Fitting a minibinder to a Hymenobacter four-helix bundle

How does a binder grip a helical surface where small alanines and glycines lie among large greasy side chains and charges? It has to cover the nonpolar parts closely without burying a charge that has no partner. That is the problem posed by this target, a PA2169 family four-helix-bundle protein from Hymenobacter.

Target sequence: MKAKLSEFSQQRAQFAADLHQHAQQFGINPEQEGTVEGALTDAAAALHRGWINIKSAVTGQDAPAILGECETGDSTALSSYEAALRSKELPVEARNVIQKQHGKILSTKNWITQHKGS

The starting binder, 85 residues in three helices: MSEKEIIEEIAKEFAKLSPEELDKKVKELKDFLTKEIDKRIEKVTKDEEKIELLKLGRDYFVNNFLIQVLIGVIILIIKILKSNN

Computed backbone of the complex, before any changes:
Amino acid sequence: MKAKLSEFSQQRAQFAADLHQHAQQFGINPEQEGTVEGALTDAAAALHRGWINIKSAVTGQDAPAILGECETGDSTALSSYEAALRSKELPVEARNVIQKQHGKILSTKNWITQHKGS
Amino acid sequence: MSEKEIIEEIAKEFAKLSPEELDKKVKELKDFLTKEIDKRIEKVTKDEEKIELLKLGRDYFVNNFLIQVLIGVIILIIKILKSNN
Repeated sequence: MKAKLSEFSQQRAQFAADLHQHAQQFGINPEQEGTVEGALTDAAAALHRGWINIKSAVTGQDAPAILGECETGDSTALSSYEAALRSKELPVEARNVIQKQHGKILSTKNWITQHKGS
Repeated sequence: MSEKEIIEEIAKEFAKLSPEELDKKVKELKDFLTKEIDKRIEKVTKDEEKIELLKLGRDYFVNNFLIQVLIGVIILIIKILKSNN
């Protein structure tokens, strides 16, 4: 259980790093500065719900509950990948990265579904 | 606001940033989420095995959140580039 969650967590950290690097390669807005104050406020709202789910899955329930939360998160992430892959404007490099990551997340979700007990 | 809407709004803000500012702000967002969850973990339990599981859940949530933001950023930047060409 913990070994698999650690493996999946490392996978996601690497995927985030890869996407971050590609976003920087495409970022070309030298004359515009965005604000992030709204972003942190919005993130705090999402964090509150994510925290409640993580806490409930670990402190008040058995191990299958944490896998259910991971499965839900994977489904949401896969939706973002699939939306991106529908864009015909996606450059080949970005498309290849996103497509590869999508396949690996799908494999991880399928493993979780088989092992969460439902 | 739904989590999807939150992610989309953050991606819109981040897509406007220079590459250097984007790097800084992604790190700030990751640190913010991580630190806020760590504060909450400290209040819930002293059990080392539960802390370890909570931190794994933290990393899973934070990195999935960042992934979704960054995909949104990439798509928005590409749309901007296409509208200029």

All structures and shifts in binding described here are computed predictions, and none has been measured. Each mutant changes the current lead, meaning the best binder so far.

Q: How does I41P with F65H alter the way the binder recognises the target?

A: Recognition is predicted to worsen. In binder helix 2, Ile41 rests on the target's Trp51, whereas proline finds no lasting contact and may disturb the helix. In helix 3, histidine at 65 trades target Ala46 for Leu47, putting a more polar ring against a greasy side chain. Either change could be responsible, and both are dropped.

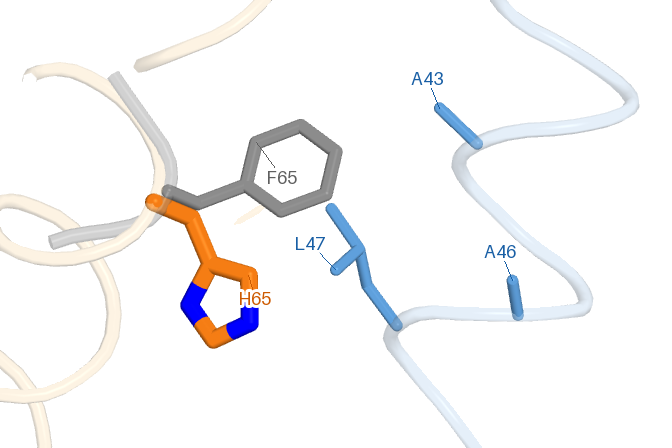
F65H beside target Ala43, Ala46 and Leu47, with the old side chain gray, the new one orange and target residues blue. Dashes in these pictures mark polar contacts in a single prediction; a bond that most other predictions lack is treated as absent in the text.

Q: Does binding survive E21I with R40H intact?

A: No, it is predicted to weaken. Both changes lie in helix 2. Isoleucine at 21 removes a negative charge near target Glu33 but makes no stable contact. Histidine at 40 gives up arginine's packing on target Leu47 and Trp51, meets Lys55 and Val58, and hydrogen-bonds to Thr59 and the Lys55 backbone. These contacts do not clearly explain the loss. The starting design remains the lead.

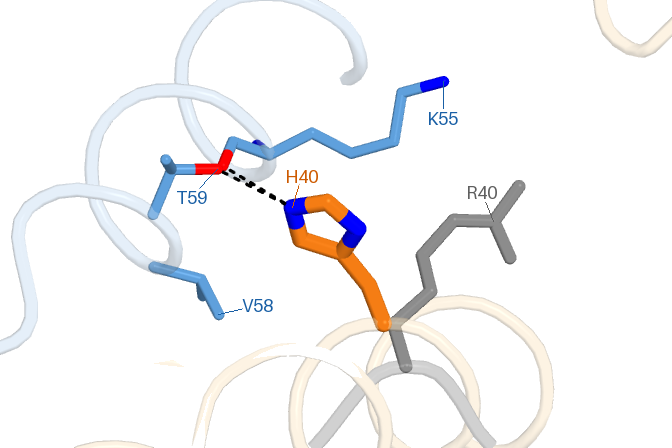
R40H near target Lys55, Val58 and Thr59, with the old binder laid onto the new pose.

Q: Is I10L with K16G worth making?

A: Not for binding, as little difference is expected. In helix 1, leucine at 10 keeps target Ala39 and Asp42 while losing Ala43. The binder's Lys16 only brushes a target loop, so glycine probably has little to forfeit. Neither is kept.

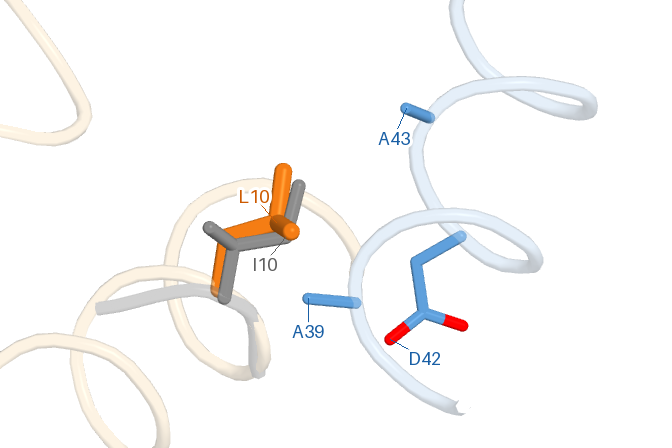
I10L beside target Ala39, Asp42 and Ala43.

Q: Is the mutant with E13K and R40E a stronger or weaker binder than the current lead?

A: Stronger, by prediction. The binder's Glu13, in helix 1, hardly reaches the target. Lysine there lies against target Val36, hydrogen-bonds to the Glu37 backbone and forms a salt bridge with Asp42, while binder residues 16 to 18 engage target Glu33 and Gly34. Glutamate at 40 keeps target Trp51 but loses Leu47. A positive charge plausibly suits the acidic stretch facing position 13, though the changes are not tested apart. Both enter the lead.

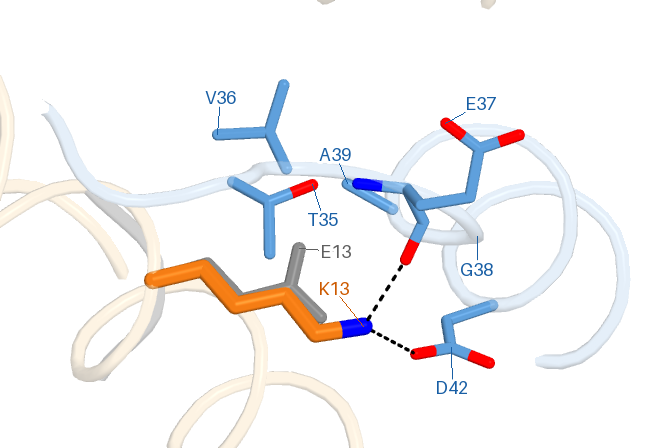
E13K with target Val36, Glu37, Asp42 and their neighbours.

Q: What do P19L and K79Y do to recognition?

A: Predicted recognition worsens sharply. At the start of helix 2, leucine at 19 touches target Gln24 but loses proline's backbone hydrogen bond to it and the contact with Gly27. Tyrosine at 79, in helix 3, gives up a faint touch on target Glu89. Contacts with target Glu33, Gly34 and Val36 also vanish, suggesting that proline helps shape the binder turn facing them. The mutant is set aside.

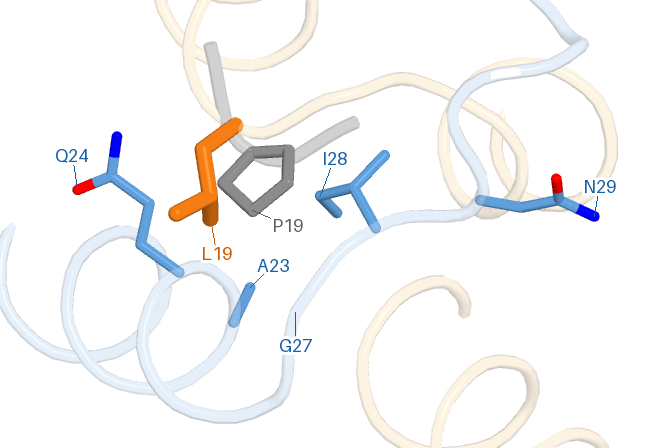
P19L near target Gln24 and Gly27.

Q: Does binding come through K16R with L54Y intact?

A: Yes, it is predicted to hold about level. Arginine at 16 keeps the backbone-to-backbone hydrogen bond with target Gly34, which needs no particular side chain. Tyrosine at 54, in helix 3, leaves target Val58 for Ile66 and Asp62, hydrogen-bonding to the latter. The trade seems even, and the lead stands.

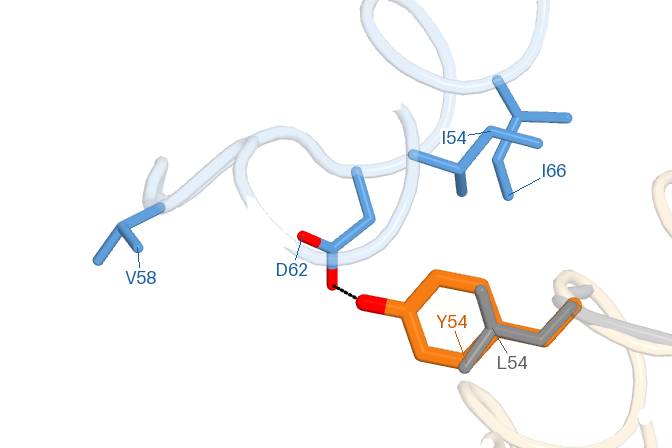
L54Y among target Ile54, Val58, Asp62 and Ile66.

Q: Would K13R with L66F be worthwhile?

A: Probably not, since binding is predicted to fall. Arginine at 13 retains the salt bridge to target Asp42 but shifts onto Gly38, losing Val36 and the Glu37 backbone bond. Phenylalanine at 66, in helix 3, finds no steady partner where leucine grazed target Ala16. Lysine's shape may therefore matter along with its charge, though either change could carry the cost. Both are dropped.

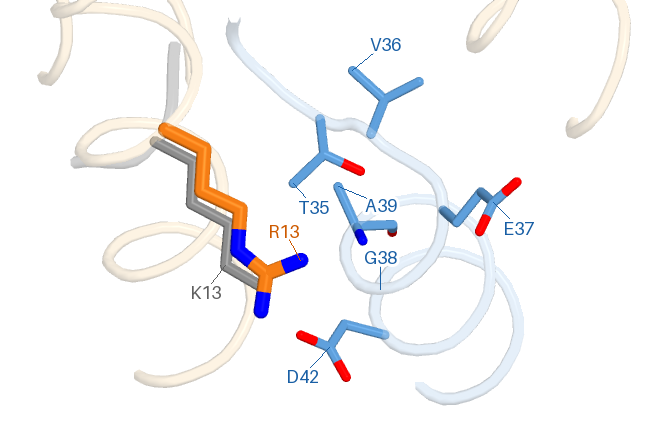
K13R with target Val36, Glu37, Gly38 and Asp42.

Q: Does the mutant with E52D and I75F bind more strongly or more weakly than the current lead?

A: Neither, as the two are predicted to be about on par. In helix 3, the shorter acid at 52 still pairs with target Lys2, and phenylalanine at 75 swaps target Ala84 for Ser87. Keeping one charge pair and exchanging one packing partner apparently alters little. The lead stays.

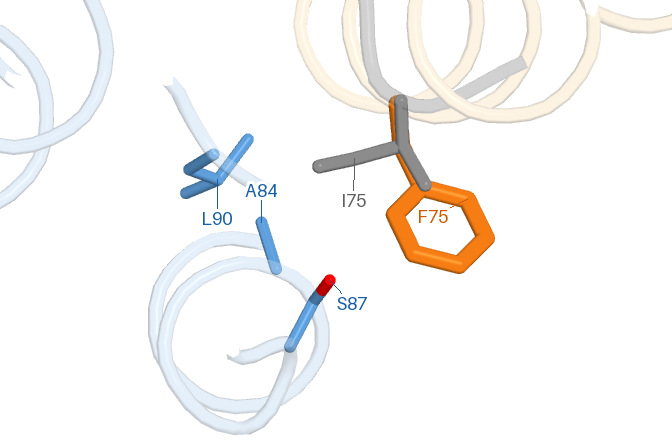
I75F near target Ala84, Ser87 and Leu90.

Q: How does K25Q with L33E affect recognition?

A: Modelled recognition is about unchanged. In helix 2, glutamine at 25 rests on target Val36 as lysine does. Glutamate at 33 largely lets go of target Ala43 and Leu47, nonpolar residues that offer an acid little, so leucine's packing there seems dispensable. Neither change is adopted.

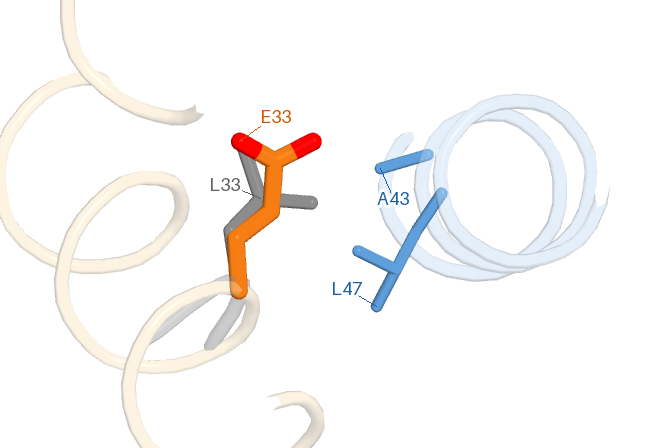
L33E beside target Ala43 and Leu47.

Q: Does binding withstand I10V with S18F?

A: No, a large loss is predicted. The binder's Ser18, in the loop after helix 1, hydrogen-bonds to target Glu33 through both backbone and side chain. Phenylalanine has no hydroxyl and lies on target Pro30 instead. Valine at 10 leaves target Ala39, Asp42 and Ala43 for Leu47, and the binder's Ile6 moves to target Trp51. Helix 1 appears displaced, and the mutant is discarded.

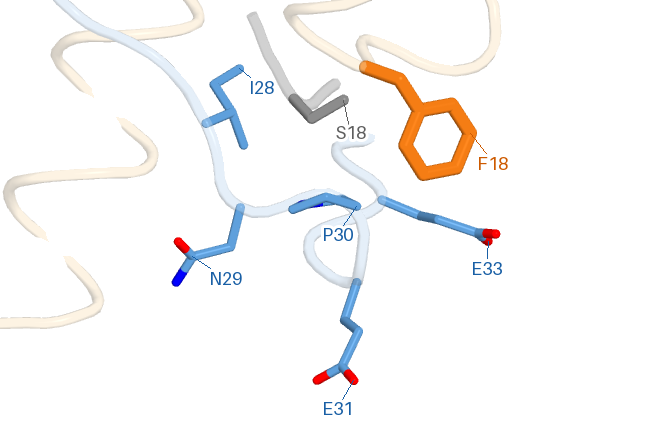
S18F by the target loop that includes Pro30 and Glu33.

Q: Is V44F with I78F worth making?

A: Probably, yes. A gain in binding is predicted. Phenylalanine at 44, in helix 2, moves from target Lys55 and Val58 to Thr59. At 78, late in helix 3, the ring keeps target Glu89, Leu90 and Pro91 and also reaches Phe26. That aromatic pairing is a plausible source of the gain, though its share cannot be separated out. Both changes join the lead.

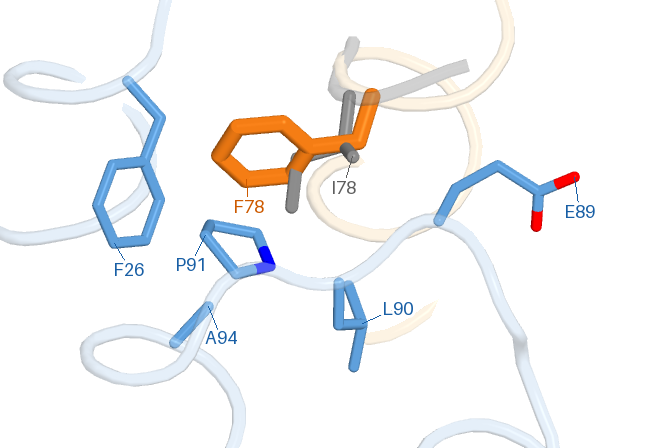
I78F among target Phe26, Glu89, Leu90 and Pro91.

Q: Is the mutant with K25R and G57M stronger or weaker than the current lead?

A: It is predicted to bind more strongly. The binder's Gly57, in helix 3, has no side chain and scarcely meets the target. Methionine reaches target Trp51, Ile54, Ile66 and Cys70, a nonpolar cluster suited to a flexible, greasy chain. Arginine at 25 stays on target Val36, so filling the space at 57 is the likelier cause. Both are carried forward.

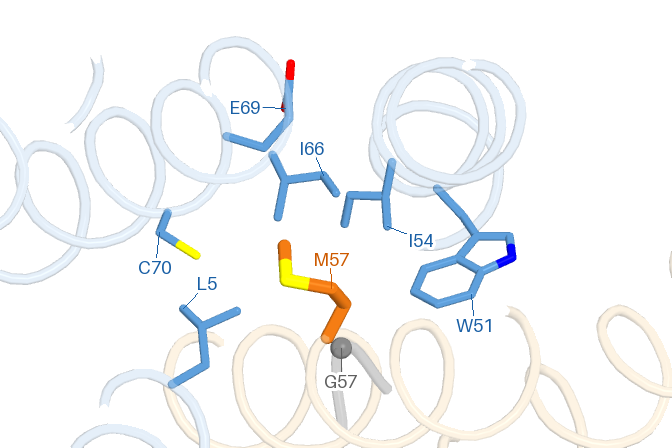
G57M with target Trp51, Ile54, Ile66 and Cys70.

Q: How does recognition respond to E3M with N64L?

A: It is expected to stay much the same. Methionine at 3, in helix 1, keeps target Ala46. Leucine at 64, in helix 3, loses the hydrogen bond to target Arg12 but still leans on it and adds Gly73. Extra packing may offset the lost bond. The lead is unchanged.

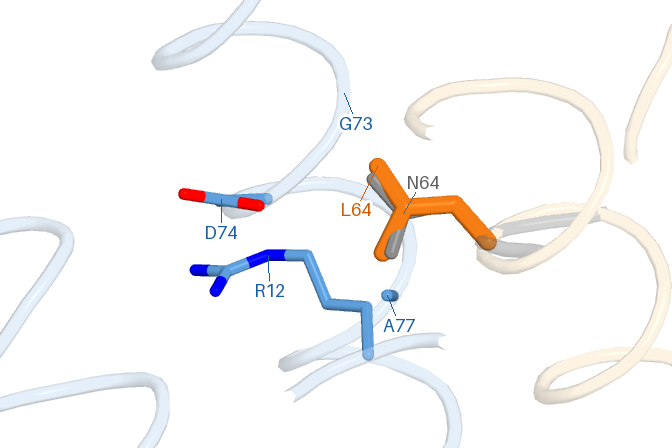
N64L near target Arg12, Gly73, Asp74 and Ala77.

Q: Does binding survive L33K with L54D intact?

A: No, predicted binding drops steeply. Aspartate at 54 gains a salt bridge to target Lys55 but abandons Trp51 and Val58. Lysine at 33 keeps target Leu47 and loses Ala43, and distant bonds to the target's Gly34 and Glu37 disappear. An earlier charge at 33 was tolerated, so the lost nonpolar packing at 54 is the stronger suspect. Neither is kept.

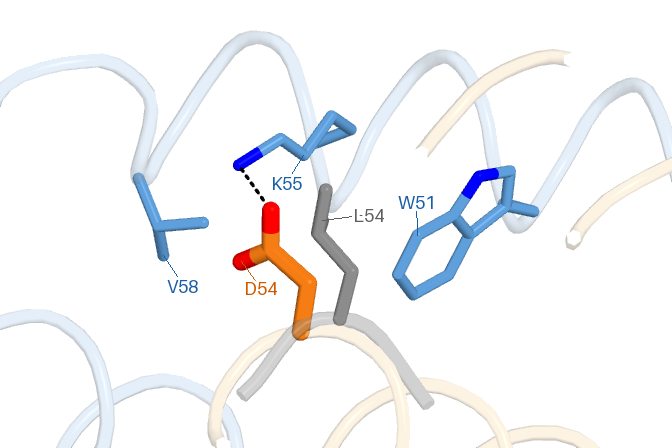
L54D beside target Trp51, Lys55 and Val58.

Q: Is there anything to gain from F44M with N64R?

A: Not in binding, where no real shift is expected. Methionine at 44 holds target Lys55 but not Thr59. Arginine at 64 leaves the like-charged target Arg12 for Gly73 and Ala77, while the binder's Tyr60 and Gln68 form new hydrogen bonds that may compensate. The lead stands.

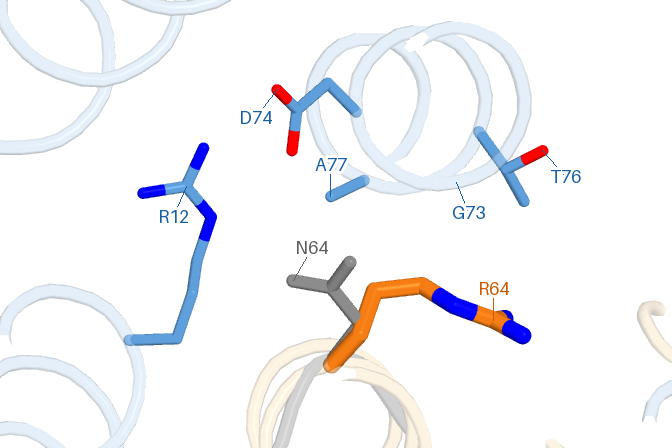
N64R with target Arg12, Gly73 and Ala77.

Q: Is the mutant with I10M and L53V a stronger or weaker binder than the current lead?

A: Neither, with predicted binding about equal. Methionine at 10 covers target Ala39 and Ala43, as isoleucine does. Valine at 53, in helix 3, keeps target Val58 and adds Lys2. Both preserve nonpolar character, which probably explains the tolerance, and neither is adopted.

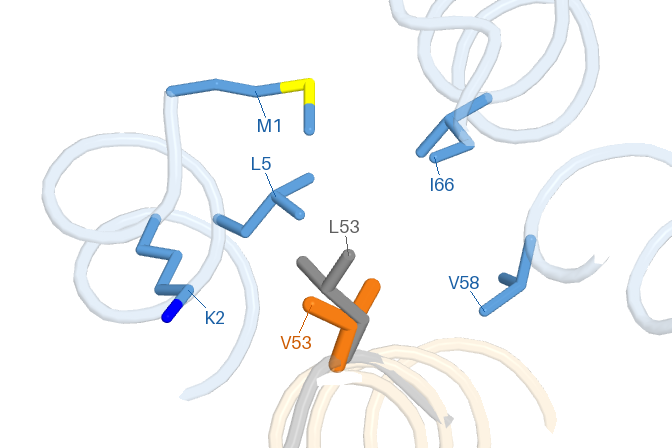
L53V near target Lys2, Leu5 and Val58.

Q: How do K50M and F61R alter recognition?

A: Hardly at all, by prediction. In helix 3, methionine at 50 settles on target Thr59, which lysine only skims. Arginine at 61 loses target Gly50 but keeps Leu47 and Ile54 and hydrogen-bonds to the Ala46 backbone. Its hydrocarbon stem may stand in for the ring. The lead stays as it is.

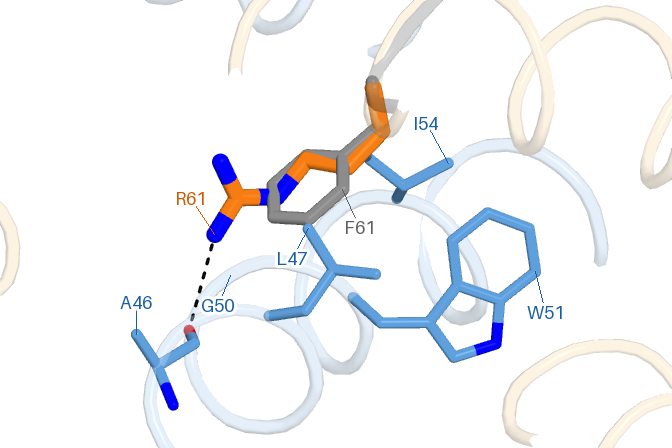
F61R among target Ala46, Leu47, Gly50 and Ile54.

Q: Does binding hold up under E21V with I67M?

A: No, it is expected to weaken. Methionine at 67, in helix 3, keeps target Arg12, Phe15, Ala16, Leu19 and Tyr81 and adds Ile105. Valine at 21 shifts from target Glu33 to Gln32, and the binder's Lys13 and Lys16 lose their bonds to that target loop. Both mutants replacing the binder's Glu21 fare worse, hinting that it is useful despite the nearby like charge, but neither isolates it. Both changes are dropped.

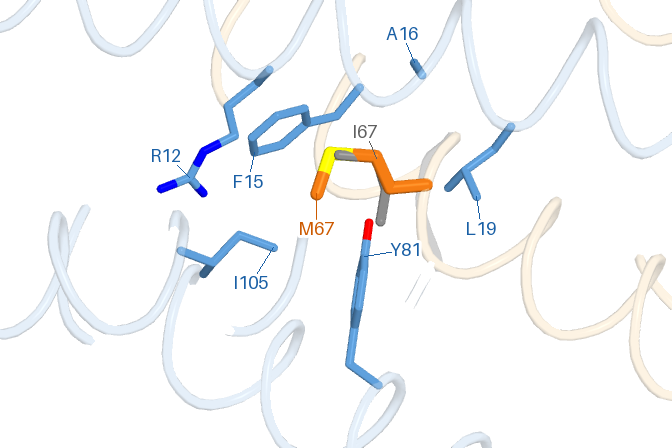
I67M with target Phe15, Leu19, Tyr81 and Ile105.

Q: Would L54I with I67F be worth making?

A: Probably not, as a large fall in binding is predicted. Isoleucine at 54 keeps target Trp51 and Val58. Phenylalanine at 67 gains target Ala77 and Ile105 but loses Phe15. Farther off, the binder's Met57 loses target Trp51, and its Glu40 loses a salt bridge to target Lys55. The bulky ring may push helix 3 out of place, although the branching at 54 could contribute. The mutant is set aside.

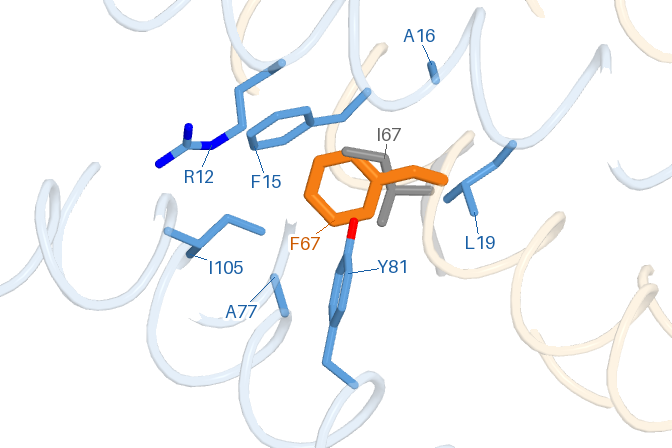
I67F among target Phe15, Leu19, Ala77, Tyr81 and Ile105.

The best design overall carries E13K, K25R, R40E, V44F, G57M and I78F, and is predicted to bind far better than the starting design, with a confidently modelled interface.

Final sequence: MSEKEIIEEIAKKFAKLSPEELDKRVKELKDFLTKEIDKEIEKFTKDEEKIELLKLMRDYFVNNFLIQVLIGVIILIFKILKSNN

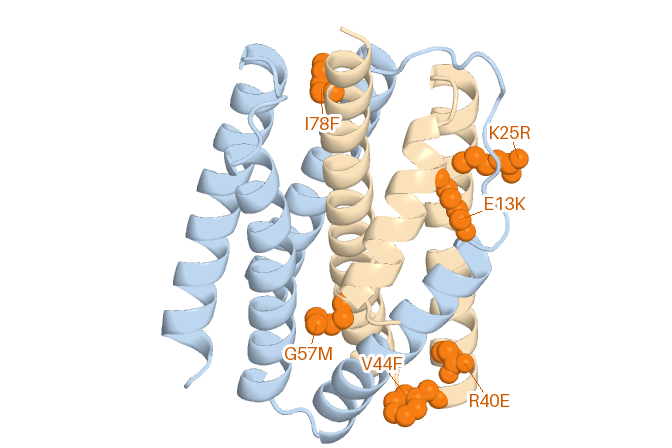
The final complex, with the target pale blue, the binder pale orange and side chains that differ from the start as orange spheres.

What does this target want? The predictions favor a long, largely nonpolar face on binder helix 3: a flexible methionine at 57 against target Trp51, Ile54, Ile66 and Cys70, a compact isoleucine at 67 against target Phe15, Leu19 and Tyr81, and an aromatic ring at 78 beside target Phe26. The binder's Tyr60 and Ile71 also pack broadly, though neither is varied. On helix 2, its Ile37 and Ile41 cover target Trp51, Glu40 pairs with target Lys55, and either phenylalanine or methionine serves at 44.

At the target's acidic loop, the predictions favor lysine at binder position 13, with Ser18, Pro19 and Glu21 left in place. They lean against bulky rings at 18 and 67, an acid at 54 and proline at 41, while position 64 tolerates quite different side chains. Because changes come in pairs, each preference is an inference. Above all, the predictions discourage gaining a new contact at the cost of the loop's hydrogen bonds or the packing around the target's Trp51.